A minibinder for a pentapeptide repeat-containing protein from Bdellovibrionales

Our target is a pentapeptide repeat-containing protein from Bdellovibrionales, and the sequence shown may be one domain of it.
Target sequence: MKTYTKAEINDLNFTSDSIFEDLEFDGIDFTSYDLKSVAFFNCKFTNCNLANLSLTDISIRETTFLSCNLIGINWCNLRRFEAPKFLDSKLNFSIFQGLKLKKIEIINCFVIDADFSEADLSHSNFSNSNFKGTNFDKAILIGTDFRTSLNYMFDIRTTKIKGAKFTFPHVISLLTALGAEVDIS
Starting binder, 66 residues: MSVSSQLLERALRLKAKMKRDGSKDKHLKIQINAAIRRAREINKGEDEMEESDLQIAVDKFDKALA

Structure prediction before any mutation:
Amino acid sequence: MKTYTKAEINDLNFTSDSIFEDLEFDGIDFTSYDLKSVAFFNCKFTNCNLANLSLTDISIRETTFLSCNLIGINWCNLRRFEAPKFLDSKLNFSIFQGLKLKKIEIINCFVIDADFSEADLSHSNFSNSNFKGTNFDKAILIGTDFRTSLNYMFDIRTTKIKGAKFTFPHVISLLTALGAEVDIS
Amino acid sequence: MSVSSQLLERALRLKAKMKRDGSKDKHLKIQINAAIRRAREINKGEDEMEESDLQIAVDKFDKALA
Repeated sequence: MKTYTKAEINDLNFTSDSIFEDLEFDGIDFTSYDLKSVAFFNCKFTNCNLANLSLTDISIRETTFLSCNLIGINWCNLRRFEAPKFLDSKLNFSIFQGLKLKKIEIINCFVIDADFSEADLSHSNFSNSNFKGTNFDKAILIGTDFRTSLNYMFDIRTTKIKGAKFTFPHVISLLTALGAEVDIS
Repeated sequence: MSVSSQLLERALRLKAKMKRDGSKDKHLKIQINAAIRRAREINKGEDEMEESDLQIAVDKFDKALA
């Protein structure tokens, strides 16, 4: 997999209809580029800044984000969004509303105040990720792994949780979300 | 005035502008409301989010509504 760094990135053309396959982007600040109608397939973004970018009409498939700043991105505007992996990244304020994201991996991420309402997150891996303030209303969470997740809180009456995995004591948040008082003495 | 208090004021003004303009951008509204909520928690000393991360989000809202 060829790696592009800050010194090499200007050799690439991010104009309309560019297709990037099997590439790594390392340490790049994408906020200074116009990424209209580009596609990424089997790519890796390492230590990149994409915060607040509009990804409208971008395609992202089979792509990993490692140690990236992804704050404030609306992922719902992508033309295609399939099989992403998020590792060690910041996804705060990101929008995933209504997306079909079965088996998504969000591992060791900050996912504070994100929106996954109405998303299909079946069989997803959320290991070591912080979901404080994140909205899962009406999400499908069948088989989803929350065992090492932090600060999740959602209404199990509006979500599908069959087979979802949790650990004590973090799972207590699901009782308090229903208005229960839990005494741990 | 703290950074998080200034960010709260900015986010509240942006929410009011969305209402006056009749904006239909539901996702931006979700993000602005989340930023308001988070700024209030930081002001209470009850939150771990870095103020720089909140500023990044609020700066986007300014651009989107300019």
Every structure and every outcome described here is computed; nobody has measured binding for any of these designs.

The first candidate carries a pair of replacements, Q to L at position 31 and L to D at position 54. Q31, in the binder's second helix, hydrogen-bonds through its side chain to the backbone of the target's G72 and F93 and also rests against I95. L54, in the third helix, sits against F93. The calculation strongly disfavors this pair, so the starting design remains the working design. L31 now leans on the target's F93 without those hydrogen bonds, and D54 only grazes that ring. A likely reason is that leucine cannot hydrogen-bond through its side chain, while aspartate puts a charge beside an aromatic residue. The two effects cannot be separated here.

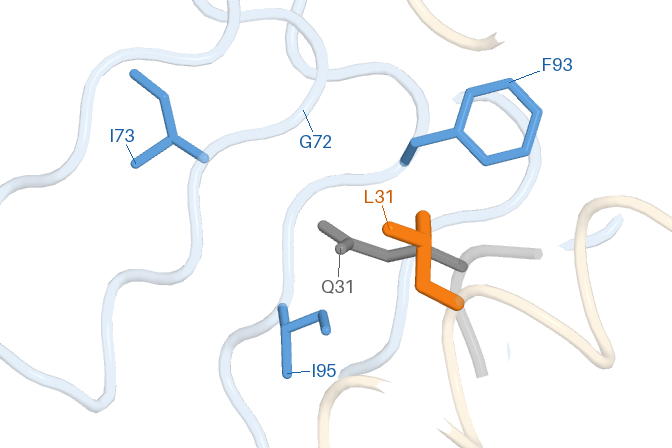
Close-up of Q to L at position 31, with the old side chain in gray, the new one in orange and the target's G72, I73, F93 and I95 in blue. In every panel, a dashed line is a polar contact in that particular model; only those that persist from model to model count as bonds in the text.

The next candidate combines A to R at position 34 with D to M at position 53. A34, in helix 2, touches the target's F93 and D113. D53, in helix 3, lies against I71 and K90 and forms a salt bridge with K90. This candidate underperforms in silico by a wide margin, and the working design stays unchanged. The model does not place either new side chain reliably, so there are no new contacts to interpret. Arginine is much bulkier than alanine, and methionine cannot pair with a lysine's charge; either could contribute, but the pair leaves the blame unassigned.

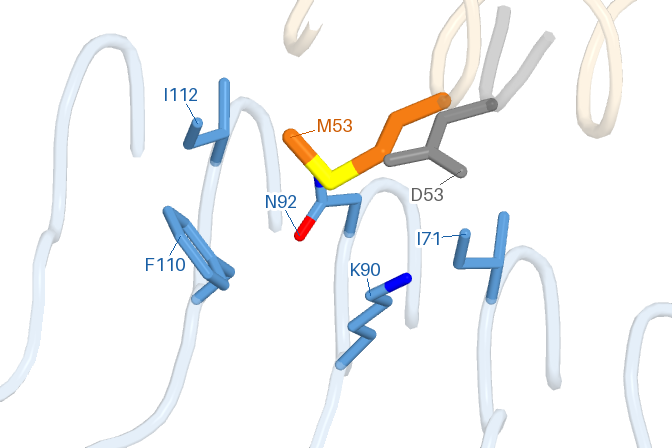
Close-up of D to M at position 53, with the target's I71, K90, N92, F110 and I112.

Now a single replacement, A to S at position 35. This helix 2 alanine makes only marginal contact with the target's F93. Predicted binding is stronger, and S35 is carried forward into the working design. The serine now sits against F93. Elsewhere the binder's E48 gains a hydrogen bond to the target's N130, while E50 loses its salt bridge with K90. K60 and I56 also shift their contacts around A51 and N52. With gains and losses mixed like this, the contacts don't clearly explain the improvement.

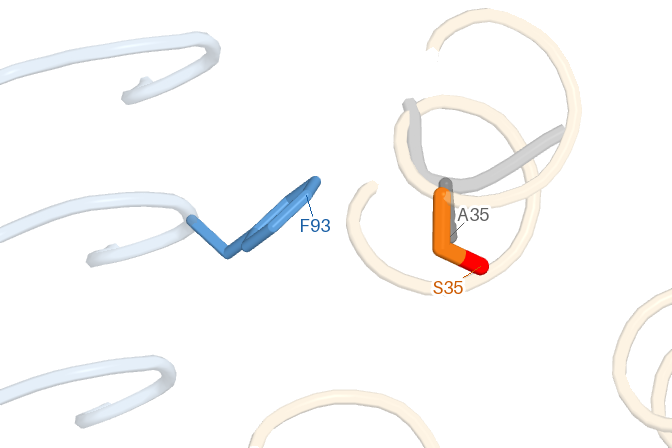
Close-up of A to S at position 35, with the target's F93.

With S35 in place, the next candidate makes one replacement, A to N at position 34. The alanine still touches the target's F93 and D113. The replacement is predicted to diminish binding severely, and it is not kept. Yet N34 holds both of those contacts and adds a side-chain hydrogen bond to the backbone of D113. The binder's R37 gains a salt bridge with D113, too. On the other side of the ledger, S35 loses F93 and E48 loses N130. Nothing in this list accounts for so large a drop.

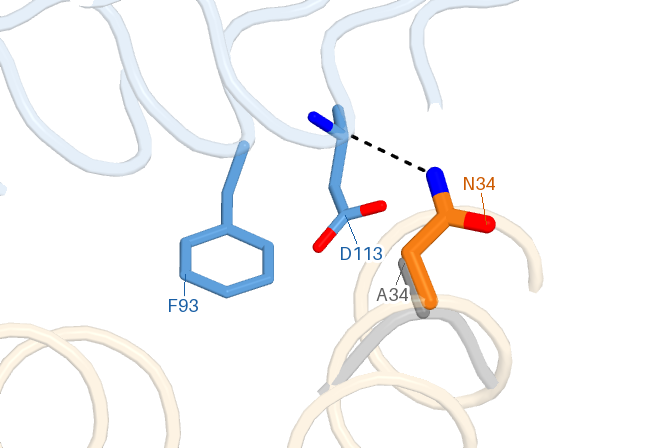
Close-up of A to N at position 34, with the target's F93 and D113.

Another pair follows: D to M at position 53 and K to W at position 60, both in helix 3. D53 again bridges to the target's K90 and touches I71. K60 hydrogen-bonds through its side chain to the backbone of A51 and L53, and lies against A51 and G72. The pair is expected to reduce affinity greatly, and the working design stands. M53 still touches I71 and K90 but has no charge to offer the lysine. W60 rests on N52 and loses K60's hydrogen bonds. The lost charge pairing and hydrogen bonding probably matter, though the share owed to each replacement is unknown.

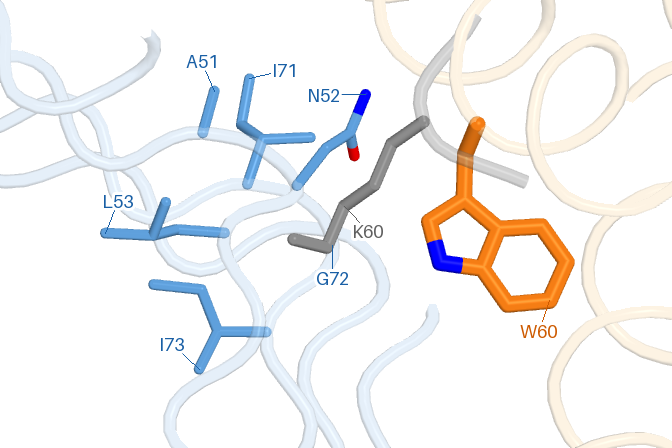
Close-up of K to W at position 60, with the target's A51, N52, L53, I71, G72 and I73.

The next candidate has D to E at position 47 and A to S at position 57. D47, in the loop before helix 3, forms a salt bridge with the target's K132. A57, on helix 3, sits against F93. Predicted binding is essentially unchanged, so neither replacement is adopted. E47 keeps the salt bridge, as expected for a side chain of the same charge. S57 barely reaches F93, but E50 regains its salt bridge with K90, which may help to balance the account.

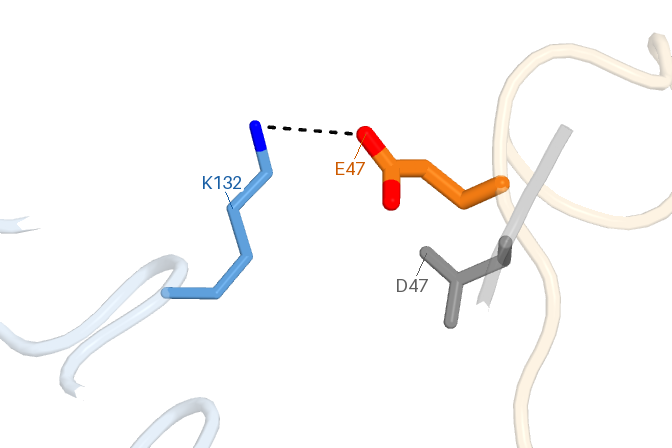
Close-up of D to E at position 47, with the target's K132.

A to N at position 34 now returns, this time joined by A to M at position 57. In the working design, A34 touches the target's F93 and D113, and A57 touches F93. Together the replacements outperform the working design in silico, and both are carried forward. N34 again hydrogen-bonds to the backbone of D113, while M57 reaches across I71, G72 and F93. Because N34 alone fares so poorly in the same background, M57 appears to make the difference when N34 is present. Its longer, nonpolar side chain probably covers more of the target's I71 and F93 than alanine can. M57 without N34 remains untested.

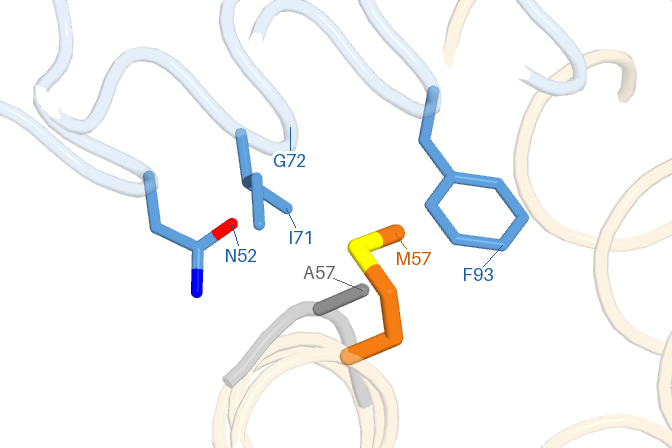
Close-up of A to M at position 57, with the target's N52, I71, G72 and F93.

From this new working design, the next candidate replaces M with Y at position 49. This loop methionine rests against the target's F93 and I112. The calculation neither favors nor disfavors the replacement, and M49 stays. Y49 keeps both contacts and adds a hydrogen bond to N92. Both side chains are large and can cover nonpolar neighbors, which may be why the swap is tolerated; the extra hydrogen bond brings no predicted gain.

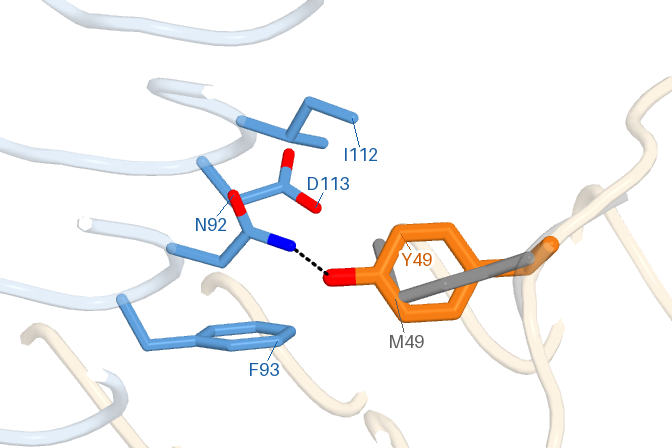
Close-up of M to Y at position 49, with the target's N92, F93, I112 and D113.

Next comes I to E at position 56. The helix 3 isoleucine sits against the target's A51 and I71, and its own backbone hydrogen-bonds to N52. Predicted binding is weaker, so I56 is retained. E56 still touches I71 but loses A51 and the backbone hydrogen bond. A charged side chain is probably a poor match for these nonpolar neighbors.

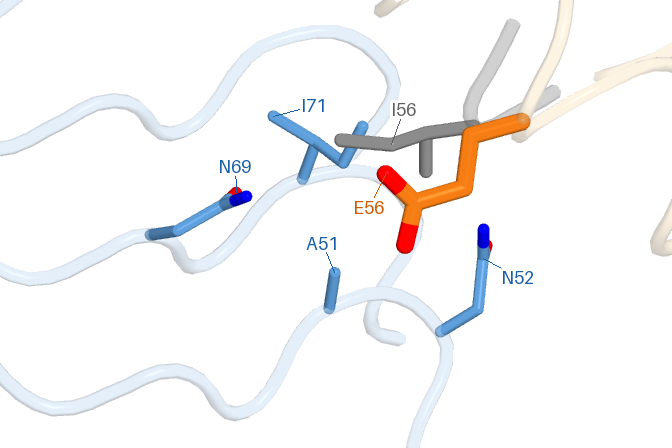
Close-up of I to E at position 56, with the target's A51, N52, N69 and I71.

The same position is tried with alanine, I to A at position 56, alongside K to S at position 26. I56 has the contacts just described, and K26, on helix 2, only brushes the target's Q97. The pair is disfavored by the calculation and goes no further. A56 keeps the backbone hydrogen bond to N52 but no longer rests on A51 or I71, and the binder's M57 also loses I71. S26 has no lasting contact. The smaller side chain at position 56 probably leaves nonpolar surface uncovered, though S26 could also contribute.

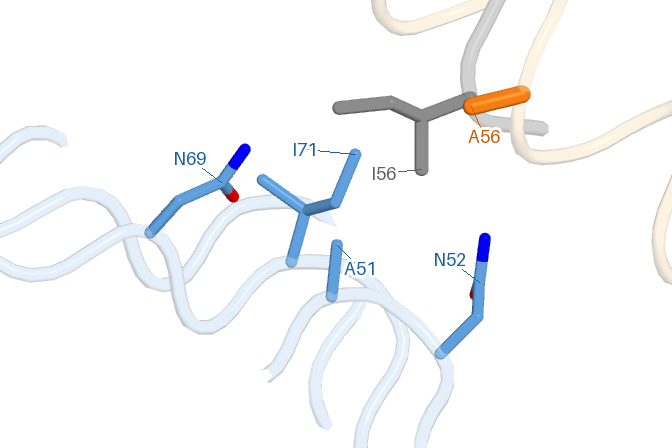
Close-up of I to A at position 56, with the target's A51, N52, N69 and I71.

Then R becomes A at position 38. This helix 2 arginine forms a salt bridge with the target's D113 but also sits near K132, another positive charge. The replacement is expected to leave affinity about where it was, and the working design keeps R38. A38 rests against F93, and the binder's D47 loses its salt bridge with K132. Perhaps losing the attraction to D113 is offset by relief from the repulsion near K132.

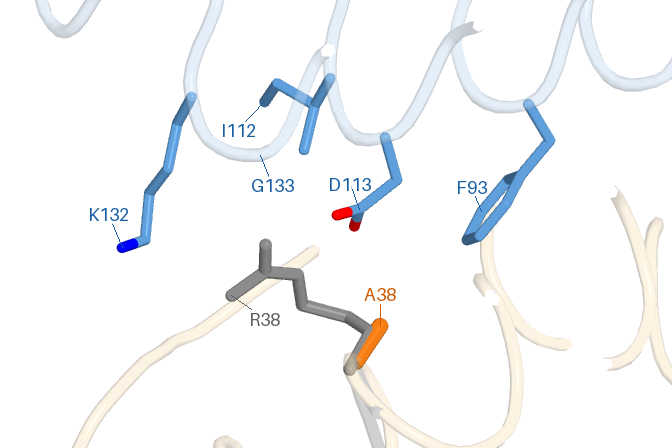
Close-up of R to A at position 38, with the target's F93, I112, D113, K132 and G133.

Leucine gets its turn at the same place, R to L at position 38, starting from the same arginine contacts with D113 and K132. In silico it performs on a par with the working design, which is unchanged. L38 also settles against the target's F93, while R37 loses its hydrogen bond to the backbone of G133. The same trade of attraction for repulsion could apply, with no visible benefit from leucine's extra size.

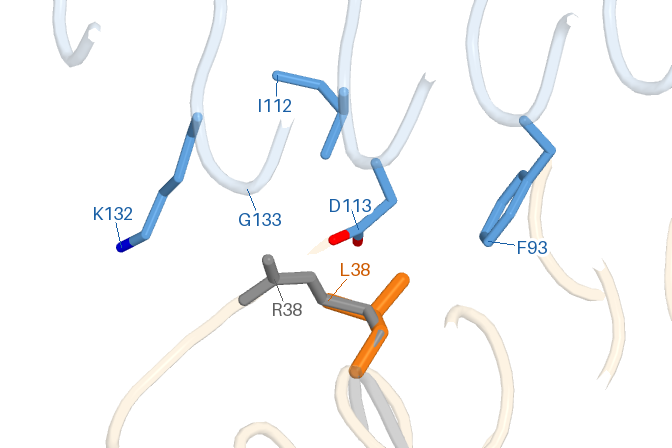
Close-up of R to L at position 38, with the target's F93, I112, D113, K132 and G133.

The next candidate changes two charged residues, R to E at position 37 and D to N at position 47. R37, on helix 2, forms a salt bridge with the target's D113 and hydrogen-bonds to the backbone of G133. D47 bridges to K132. The pair is predicted to diminish binding, and it is dropped. Neither new side chain holds a steady contact with the target. The binder's E41 picks up a salt bridge with K132, but H27 loses its contacts with N74 and C76. Glutamate shares D113's negative charge, so repulsion is a plausible cause, although N47 also gives up a charge.

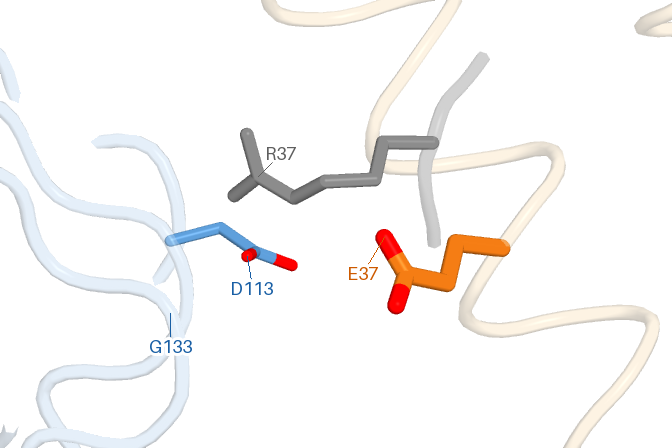
Close-up of R to E at position 37, with the target's D113 and G133.

Position 26 comes back by itself, K to M. The lysine just brushes the target's Q97. Predicted binding holds level, and K26 remains. M26 makes no steady contact, which fits a position where there is little to lose.

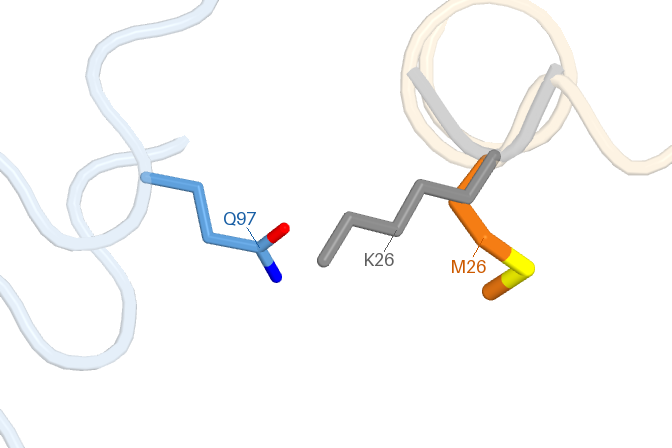
Close-up of K to M at position 26, with the target's Q97.

The next candidate joins M to L at position 18 with R to A at position 38. M18, in helix 1, has no steady contact with the target; R38 has its familiar bridge to D113 and its uneasy neighbor K132. The calculation sees no real difference, so the working design stands. L18 also stays clear of the target, A38 again rests on F93, and D47 again loses K132. This matches the earlier result for alanine at position 38.

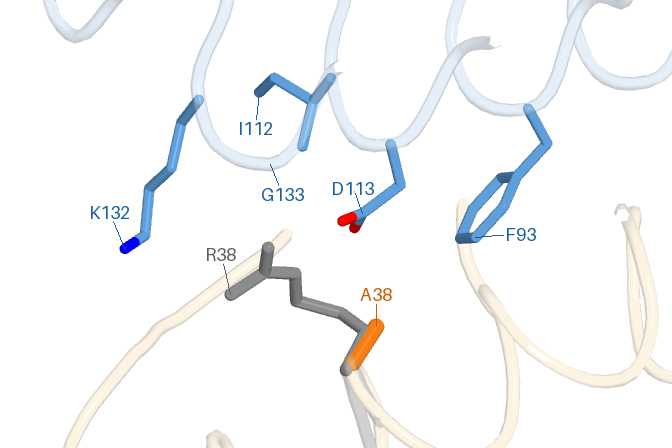
Close-up of R to A at position 38, with the target's F93, I112, D113, K132 and G133.

That leaves the design with N34, S35 and M57 as the overall best, with predicted binding much stronger than the starting design's.
Final binder: MSVSSQLLERALRLKAKMKRDGSKDKHLKIQINNSIRRAREINKGEDEMEESDLQIMVDKFDKALA

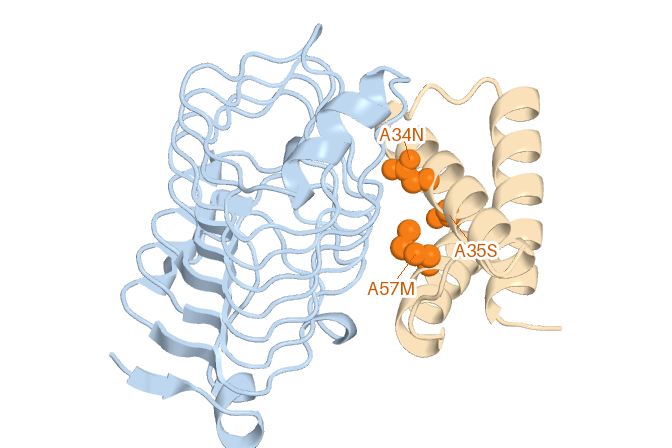
The whole final complex, with the target in pale blue, the binder in pale orange and the side chains that differ from the start as orange spheres.

So what does this target want from a binder? Around its I71, A51 and F93, the predictions favor nonpolar side chains of real size: isoleucine at position 56, and methionine at position 57 when N34 is present. Glutamate at 56 is disfavored, and so is alanine, though alanine was tested only alongside S26. Position 49 accepts either methionine or tyrosine.

Around the charged residues, the predictions lean toward opposites. D53 faces K90, and both candidates that lose this aspartate do much worse, though each carries a second replacement. R37 suits D113, and reversing its charge looks risky, again with a partner change in play. D47 can become glutamate without apparent harm, but its bridge to K132 may not be essential, since the alanine variants at position 38 lose it at no predicted cost. R38 itself looks replaceable.

Polar side chains that reach the target's backbone, Q31 and K60, also seem worth keeping, though both were tested only in pairs. Position 34 calls for caution: asparagine is predicted to help only in company with M57, and arginine fails in its one paired test. Serine at position 35 is favored, for reasons the contacts don't settle. Above all, the predictions advise against putting charge on the nonpolar patch or giving up a well-matched charge pair without something in return.